User: The target is the sulfur carrier protein ThiS from Bacillaceae: MQVKINGEQTEVPDSIQYVSDLTKHLGIDQKTIVVEKNAEILERENHGESVVSAGDSYEIVTFVGGG
The starting antibody Fv is: VH: EVQLVESGGGLVQPGGSLRLSCAASGFSFTVFGMNWVRQAPGKGLEWVGEIMVRPFGYTTHYAESVKGRFTISRDDSKNSLYLQMNSLKTEDTAVYYCARKFQTGPGGGGDPVRENPWGQGTTVTVSS VL: DIVMTQTPLSLSVTPGQPASISCKSSQSLVDSYGDSLLNWVLQKPGQSPQRLIYEASNRFSGVPDRFSGSGSGTDFTLKISRVEAEDVGVYYCMQTLDLWTFGQGTKLEIK

Folding the sequences together gives this model.
């Protein structure tokens, strides 16, 4: 299925169900990640239950803390 | 599998310019910040600079030795990282590597399994 | 900038013997989760650098278990329990808490 990630159309496996599956597929550090799904911040505790659908738009960042 | 391939190196005179490219494949380029690292002949590794991802406005940072002379950019539609080098000096002679910023933590999802997270390097020689 | 200091800068080791490399940082590498963001990298002769250890003590996939990292905060150690011929190269510590900085490197040779 096609989703937009950080401004780029991206093909992801149809086996992906939840945002936590998507971030794992992308190889992202789970401890410092922020996800914005369809222009709304998605809280970390909801990544495991938020459904990924074709046409979704994601802004994904990993913070590397200064300390 | 993760691959990073640098190109664009060559011989240039002091004061000249070069543009290096890094082609990325095998990972989701848009979600990772990128670094340039260099190694002068017979010397250790030296960080050159970084570029962040689109949600951070592609913010860049540079080592003092290159600040004002080098510019890092990326084109996420082409999975490509660039290093524009201007006003080159002999001390810029090095092998230049692109590298994906390390992702660490539970699950290990940011680590390339058994894959080299560094490119093969491209050589820049600044000499008269 | 966070300064990384490695000792020794050169090691010559008999095959089968242990080796130990120290790395010290000018400030704490502990992040907000309590992890020390210290990595060890090996550059074999004629090759690009490759990862060995992340977060001070975790081996990357495919790294032999004779390599072990220890330490936290500012003092770190890489140990090789039994050095093999394929371990020859230059070992760098590097921090990823802030803008990357590297130690000077430790050249490991077989005698």
């Amino acid at each position: 299925m096609q989703v937009k990630i950080n401004g780029e159309q991206t093909e992801v496996p149809d086996s992906i169900q939840y945002v936590s599956d998507l971030t794992k597929h992308l190889g992202i550090d789970q401890k410092t990640i922020v996800v914005e799904k369809n222009a709304e911040i998605l809280e970390r505790e909801n990544h495991g239950e938020s459904v990924v659908s074709a046409g979704d738009s994601y802004e994904i960042v990993t913070f590397v803390g200064g300390g | 599998e993760v691959q990073l391939v640098e190109s664009g190196g060559g011989l240039v005179q002091p004061g000249g310019s070069l543009r290096l490219s890094c082609a990325a494949s095998g990972f989701s380029f848009t979600v990772f910040g990128m670094n340039w690292v260099r190694q002068a002949p017979g010397k250790g590794l030296e960080w050159v600079g970084e570029i962040m991802v689109r949600p951070f406005g592609y913010t860049t940072h540079y080592a003092e030795s290159v600040k004002g002379r080098f510019t890092i950019s990326r084109d996420d539609s082409k999975n490509s990282l660039y290093l524009q080098m201007n006003s080159l000096k002999t001390e810029d002679t090095a092998v230049y590597y692109c590298a994906r910023k390390f992702q660490t933590g539970p699950g290990g999802g940011g680590d390339p399994v058994r894959e080299n997270p560094w490119g093969q390097g491209t050589t820049v020689t600044v000499s008269s | 900038d966070i300064v990384m200091t490695q000792t020794p800068l050169s090691l010559s080791v008999t095959p089968g013997q242990p080796a130990s490399i120290s790395c010290k940082s000018s400030q704490s590498l502990v992040d907000s989760y309590g992890d020390s963001l210290l990595n060890w990298v090996l550059q074999k002769p004629g090759q690009s650098p490759q990862r060995l250890i992340y977060e001070a003590s975790n081996r990357f996939s495919g790294v032999p278990d004779r390599f072990s990292g220890s330490g936290s905060g500012t003092d770190f150690t890489l140990k090789i329990s039994r050095v093999e011929a394929e371990d020859v190269g230059v070992y760098y510590c590097m921090q990823t808490l802030d803008l990357w900085t590297f130690g000077q490197g430790t050249k490991l040779e077989i005698k």
Where do they meet?

Reply: The modelled site spans the target's strands around Ile5 and Val61, the stretch from Leu26 to Thr32, and the glycine tail. Binder residues carry H: or L: for the heavy or light chain, target residues have no prefix, and each chain is numbered sequentially. Every structure and binding effect here is computed, not measured.

User: Could H:p.Pro55Thr with H:p.Gln103Glu weaken the interaction?

Reply: Yes, it likely weakens it greatly. H:Pro55 rests against Asn6, Glu59 and Val61, and H:Gln103 against Asp29 and Thr62. The variant has no reliable pose. Losing proline's rigidity or bringing an acid near Asp29 could be responsible. The start remains the template, the design each round builds on.

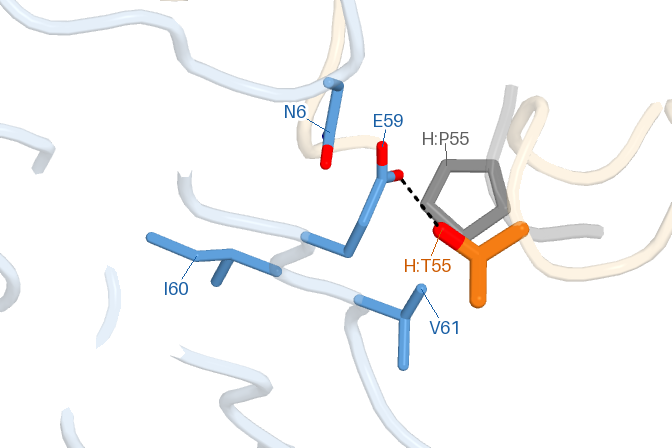
H:p.Pro55Thr beside Asn6, Glu59, Ile60 and Val61, with the old side chain gray, the new one orange and target residues blue. The close-ups each come from a single predicted structure, whose polar contacts are dashed; only those that persist from model to model count as bonds in the text.

User: How would you characterise the impact of H:p.Gly105Arg on the bound state?

Reply: It is predicted to be strongly destabilised. This CDR-H3 glycine grazes Asp29 and Lys31, and with arginine the binder cannot be placed confidently. A long, positive side chain may be unwelcome beside Lys31.

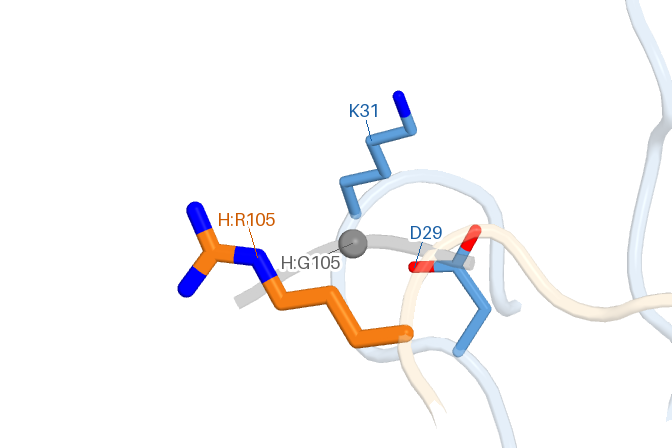
H:p.Gly105Arg laid onto the template's pose, with Asp29 and Lys31.

User: Does H:p.Ser28Thr with L:p.Tyr33Asn sacrifice binding strength?

Reply: No, predicted strength improves, and this becomes the template. In CDR-H1, serine only brushes Leu26, whereas threonine, with its extra methyl, packs against it. The pose shifts, and H:Thr30 gains a hydrogen bond to the Ile5 backbone. In CDR-L1, asparagine gives up tyrosine's contacts with Lys31 and Thr32, and L:Asp31 loses its salt bridge to Lys31. The heavy-chain gains may outweigh those losses, though neither replacement is isolated.

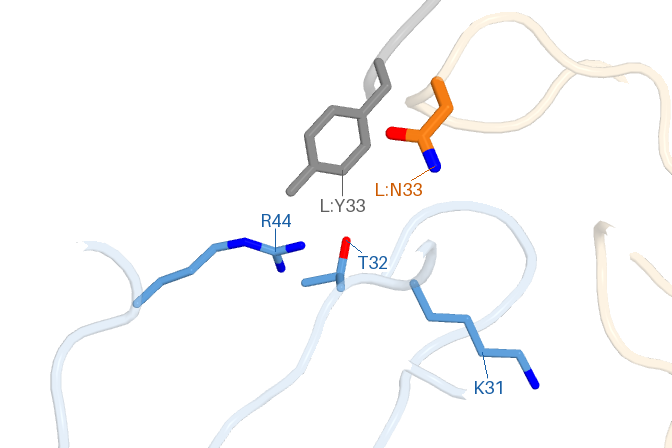
L:p.Tyr33Asn with Lys31, Thr32 and Arg44.

User: Would the H:p.Val31Phe variant bind less well than the template?

Reply: Yes, far less well in the prediction. H:Val31 lightly touches Ile5, Asn6, Leu26 and Thr62. No dependable pose emerges with phenylalanine, suggesting too little room for a ring.

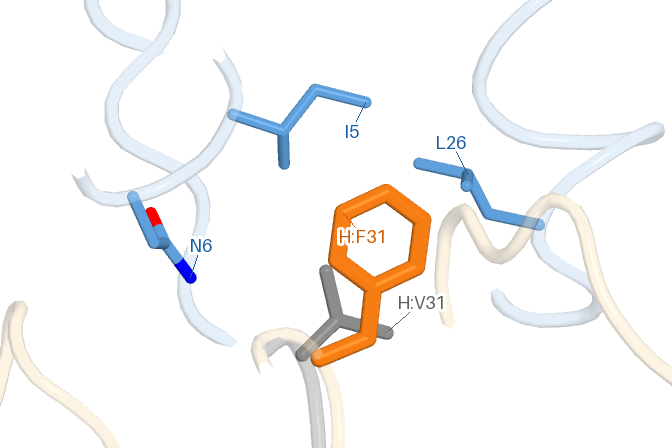
H:p.Val31Phe laid onto the template's pose, with Ile5, Asn6 and Leu26.

User: Would you expect H:p.Val31Leu with H:p.Gly108Ala to destabilise the complex?

Reply: Yes, the complex is likely destabilised. Leucine reaches further than valine, packing against Ile5, Leu26, Ile28 and Ile60. Alanine keeps only glycine's faint touch on Gly27, and L:Ser32 loses contact with Gly66. The added hydrophobic contact brings no net benefit, but either replacement could carry the cost.

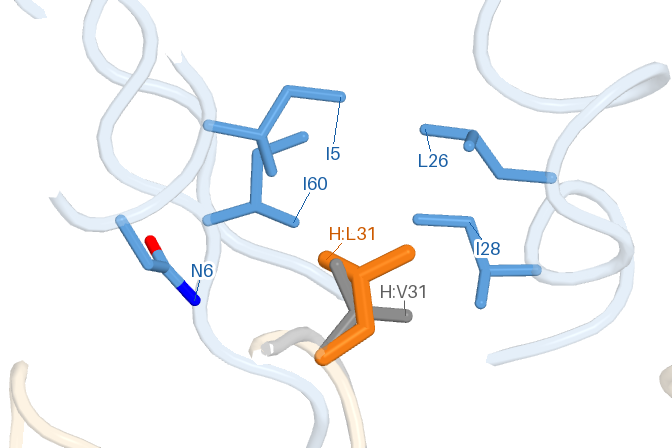
H:p.Val31Leu among Ile5, Asn6, Leu26, Ile28 and Ile60.

User: Could H:p.Phe56Ile with L:p.Asn33Tyr weaken the interaction?

Reply: Unlikely; the pair should strengthen it, and both enter the template. In CDR-H2, isoleucine keeps phenylalanine's contact with Val61 but not Phe63. The restored tyrosine lies against Lys31 and Thr32, where asparagine has no lasting contact. The salt bridge from L:Asp31 to Lys31 returns and H:Thr104 hydrogen-bonds to Asp29, although L:Ser32 leaves Gly66. A better grip around Lys31 plausibly contributes.

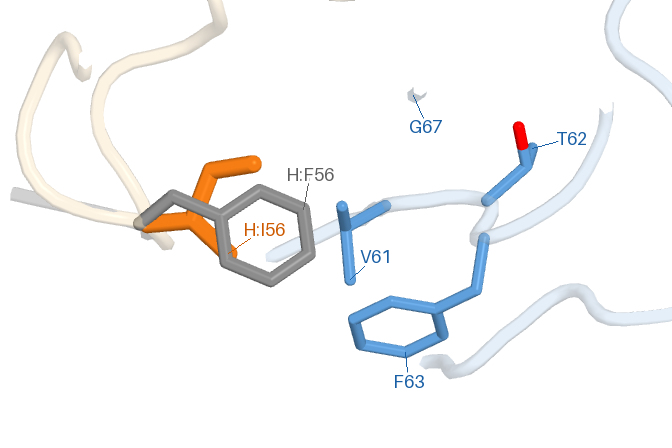
H:p.Phe56Ile with Val61, Thr62, Phe63 and Gly67.

User: How does H:p.Val113Tyr affect the bound state?

Reply: The modelled bound state is essentially unaltered, so the template keeps valine. Neither side chain steadily engages the target from this CDR-H3 position, which probably explains the tolerance.

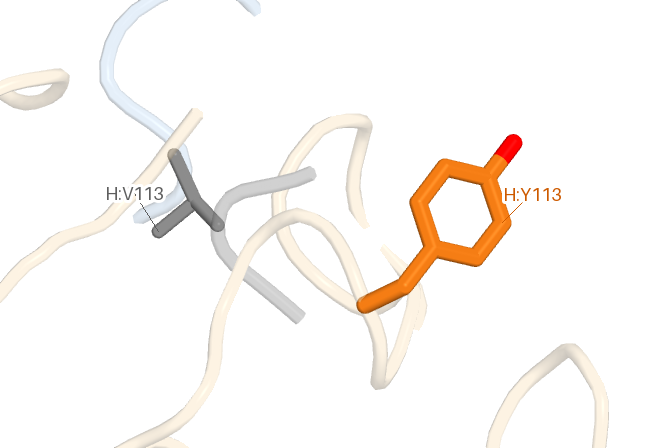
H:p.Val113Tyr, with the template laid onto the new pose and no target residue close enough to draw.

User: Does H:p.Thr28Leu with L:p.Tyr33His sacrifice binding strength?

Reply: Yes, much of the predicted strength is sacrificed. Leucine extends beyond Leu26 to Ile5 and Thr10, but H:Thr30 loses its bond to the Ile5 backbone and H:Phe32 comes off Ile28. Histidine still meets Lys31 and hydrogen-bonds to its backbone, while dropping Thr32. This round alone cannot divide the blame.

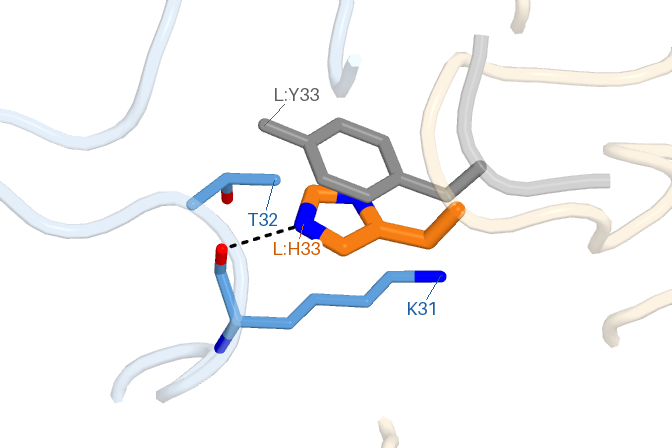
L:p.Tyr33His beside Lys31 and Thr32.

User: Would a variant with only H:p.Thr28Leu bind less well than the template?

Reply: Yes, it is expected to bind far less well, so leucine alone suffices for a large loss. It again adds Ile5 and Thr10 to threonine's Leu26 contact, and the H:Thr30 bond to Ile5 again disappears. New backbone bonds from L:Thr96 and L:Leu97 to Gly66 do not compensate. The larger side chain may nudge CDR-H1 out of position on the strand.

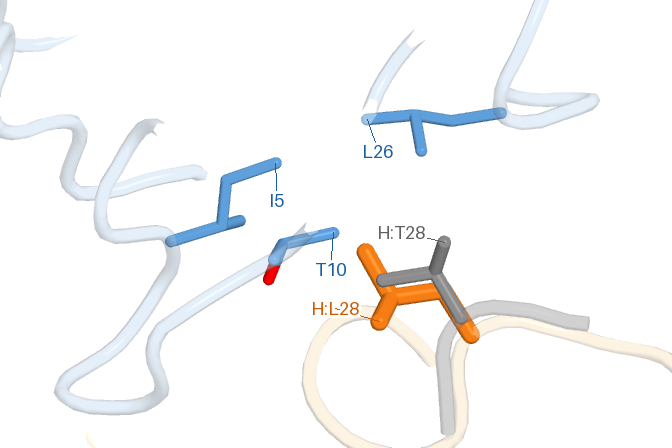
H:p.Thr28Leu with Ile5, Thr10 and Leu26.

User: Would you expect H:p.Val31Arg to destabilise the complex?

Reply: Yes, it is likely destabilised severely. In the current template, valine sits against Ile28, while the arginine variant finds no convincing pose. Both bulk and charge seem ill suited to this largely hydrophobic patch.

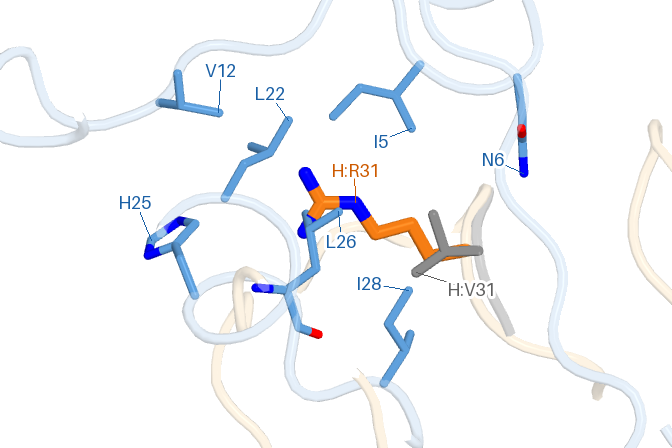
H:p.Val31Arg laid onto the template's pose, with residues including Ile5, Leu26 and Ile28.

User: Could H:p.Phe32Ile with H:p.Asp111Tyr weaken the interaction?

Reply: Yes, it likely weakens it sharply. The binder adopts a different pose, with H:32 trading Ile28 for His25, and H:111 skimming Ser15 instead of Lys24 and Gly27. The phenylalanine ring may help anchor CDR-H1, though the CDR-H3 replacement could also matter.

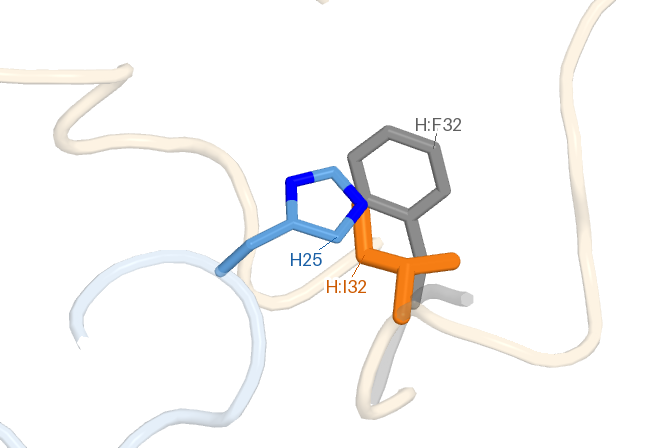
H:p.Phe32Ile near His25, with the template laid onto the new pose.

User: What impact does H:p.Val31His with H:p.Val53Met have on the bound state?

Reply: It is computed to be heavily destabilised. The pose changes here too: histidine meets His25 in place of valine's Ile28, and methionine lands on Leu26, whereas H:Val53 brushes Asn6, Ile60 and Val61. This fits a size limit at H:31 without clearing the methionine.

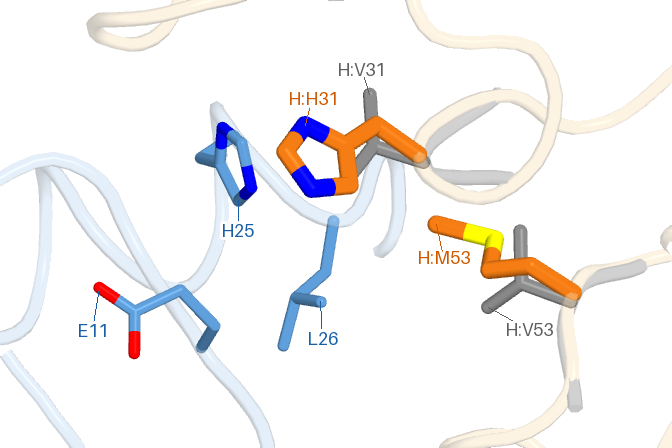
H:p.Val31His and H:p.Val53Met near Glu11, His25 and Leu26, with the template laid onto the new pose.

User: Does H:p.Ile56Tyr with L:p.Thr96His sacrifice binding strength?

Reply: Yes, predicted strength falls steeply. Tyrosine retains the Val61 contact and adds a hydrogen bond to the Thr62 backbone. Histidine packs against and hydrogen-bonds to Gly67, where threonine has no stable partner. These contacts look favourable and do not explain the loss.

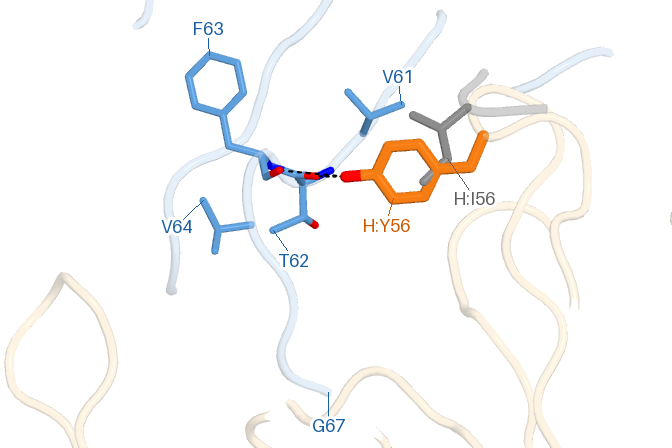
H:p.Ile56Tyr with Val61, Thr62, Phe63, Val64 and Gly67.

User: Would the L:p.Leu97Tyr variant bind less well than the template?

Reply: No, it is predicted to bind better, and it becomes the template. In CDR-L3, leucine hardly reaches Gly66, whereas tyrosine forms a backbone-to-backbone hydrogen bond with it. Meanwhile L:Tyr33 loses contact with Thr32. Since the new bond uses main-chain atoms, the ring probably helps indirectly, perhaps by settling the loop against the glycine tail.

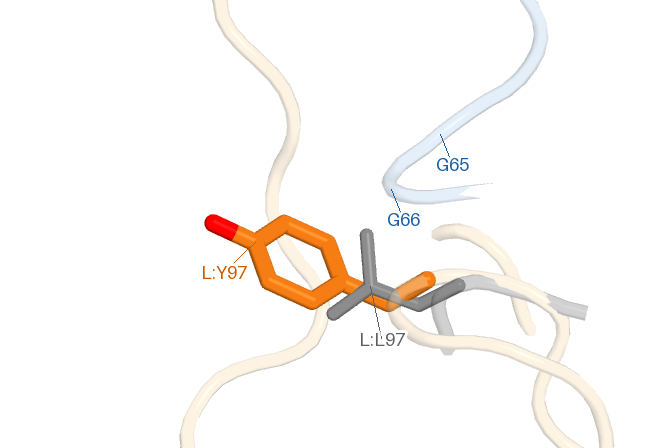
L:p.Leu97Tyr beside Gly65 and Gly66.

User: Would you expect H:p.Gly105Arg to destabilise the complex on this template?

Reply: Yes, the complex is likely much less stable. Glycine just touches Asp29, while arginine puts its positive charge close to Lys31. Repulsion would account for both this result and the earlier one, although lost backbone flexibility could too.

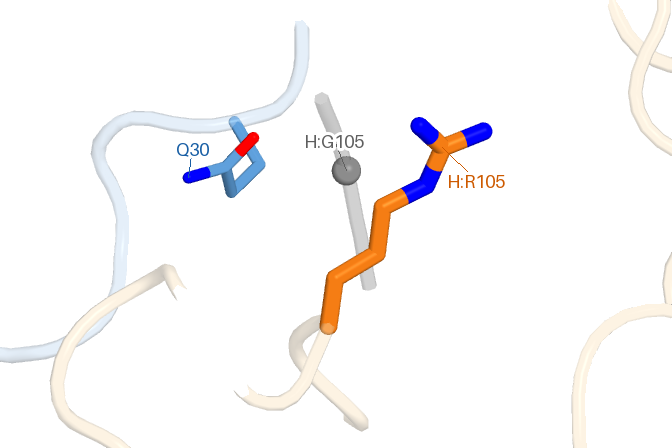
H:p.Gly105Arg near Gln30, with the template laid onto the new pose.

User: Could H:p.Gly105Arg together with H:p.Gly107Tyr weaken the interaction?

Reply: Yes, it likely weakens it greatly. Both glycines graze Asp29 in the template. Tyrosine now reaches Lys24 and Gln30, but arginine presses against the like-charged Lys31, and the added packing does not appear to offset that.

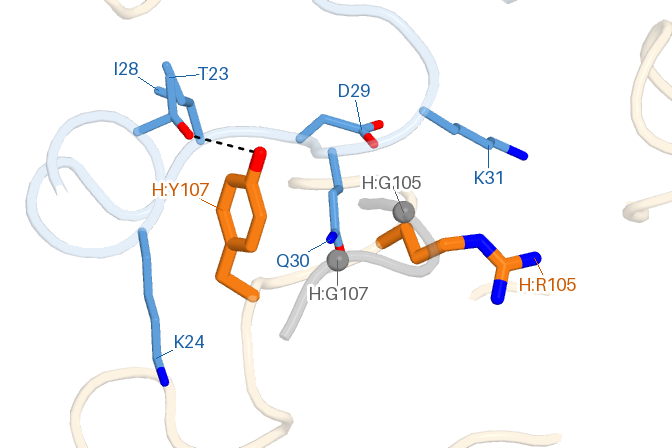
H:p.Gly105Arg and H:p.Gly107Tyr near Lys24, Asp29, Gln30 and Lys31, with the template laid onto the new pose.

User: Which design ranks highest overall?

Reply: The one carrying H:p.Ser28Thr, H:p.Phe56Ile and L:p.Leu97Tyr, with L:Tyr33 as at the start. It is predicted to bind far better than the starting design, and its sequence is: VH: EVQLVESGGGLVQPGGSLRLSCAASGFTFTVFGMNWVRQAPGKGLEWVGEIMVRPIGYTTHYAESVKGRFTISRDDSKNSLYLQMNSLKTEDTAVYYCARKFQTGPGGGGDPVRENPWGQGTTVTVSS VL: DIVMTQTPLSLSVTPGQPASISCKSSQSLVDSYGDSLLNWVLQKPGQSPQRLIYEASNRFSGVPDRFSGSGSGTDFTLKISRVEAEDVGVYYCMQTYDLWTFGQGTKLEIK

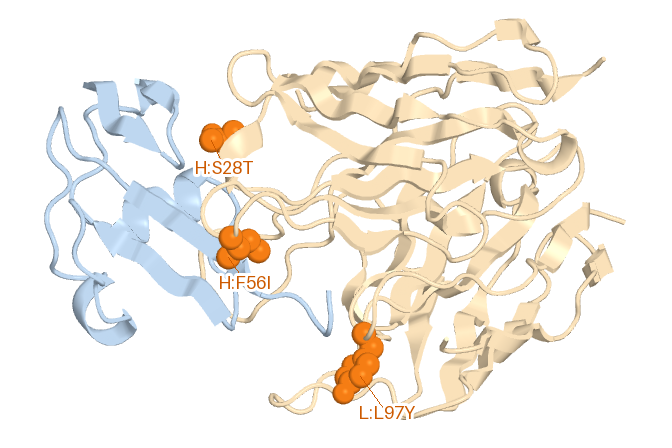
The whole final complex, with the target pale blue, the binder pale orange and side chains that differ from the start as orange spheres.

User: What does this target want from a binder?

Reply: The predictions favour a closely fitted CDR-H1: compact threonine at H:28 against Leu26, H:Thr30 hydrogen-bonding to Ile5 and Asn6, and hydrophobic H:Val31 and H:Phe32 against Ile28. In CDR-H2, they favour positive H:Arg54 opposite Glu59, with nonpolar H:Pro55 and H:Ile56 on Val61. The preferred light chain surrounds Lys31 with the acids L:Asp31, L:Asp35 and L:Glu55 plus the ring of L:Tyr33, and holds Gly66 through the backbone of L:Tyr97. Several of these roles rest on modelled contacts or paired replacements alone.

The predictions argue against leucine at H:28, side chains larger than valine at H:31 and arginine at H:105. Extra contacts are a poor guide on their own, especially when an existing hydrogen bond is lost along the way.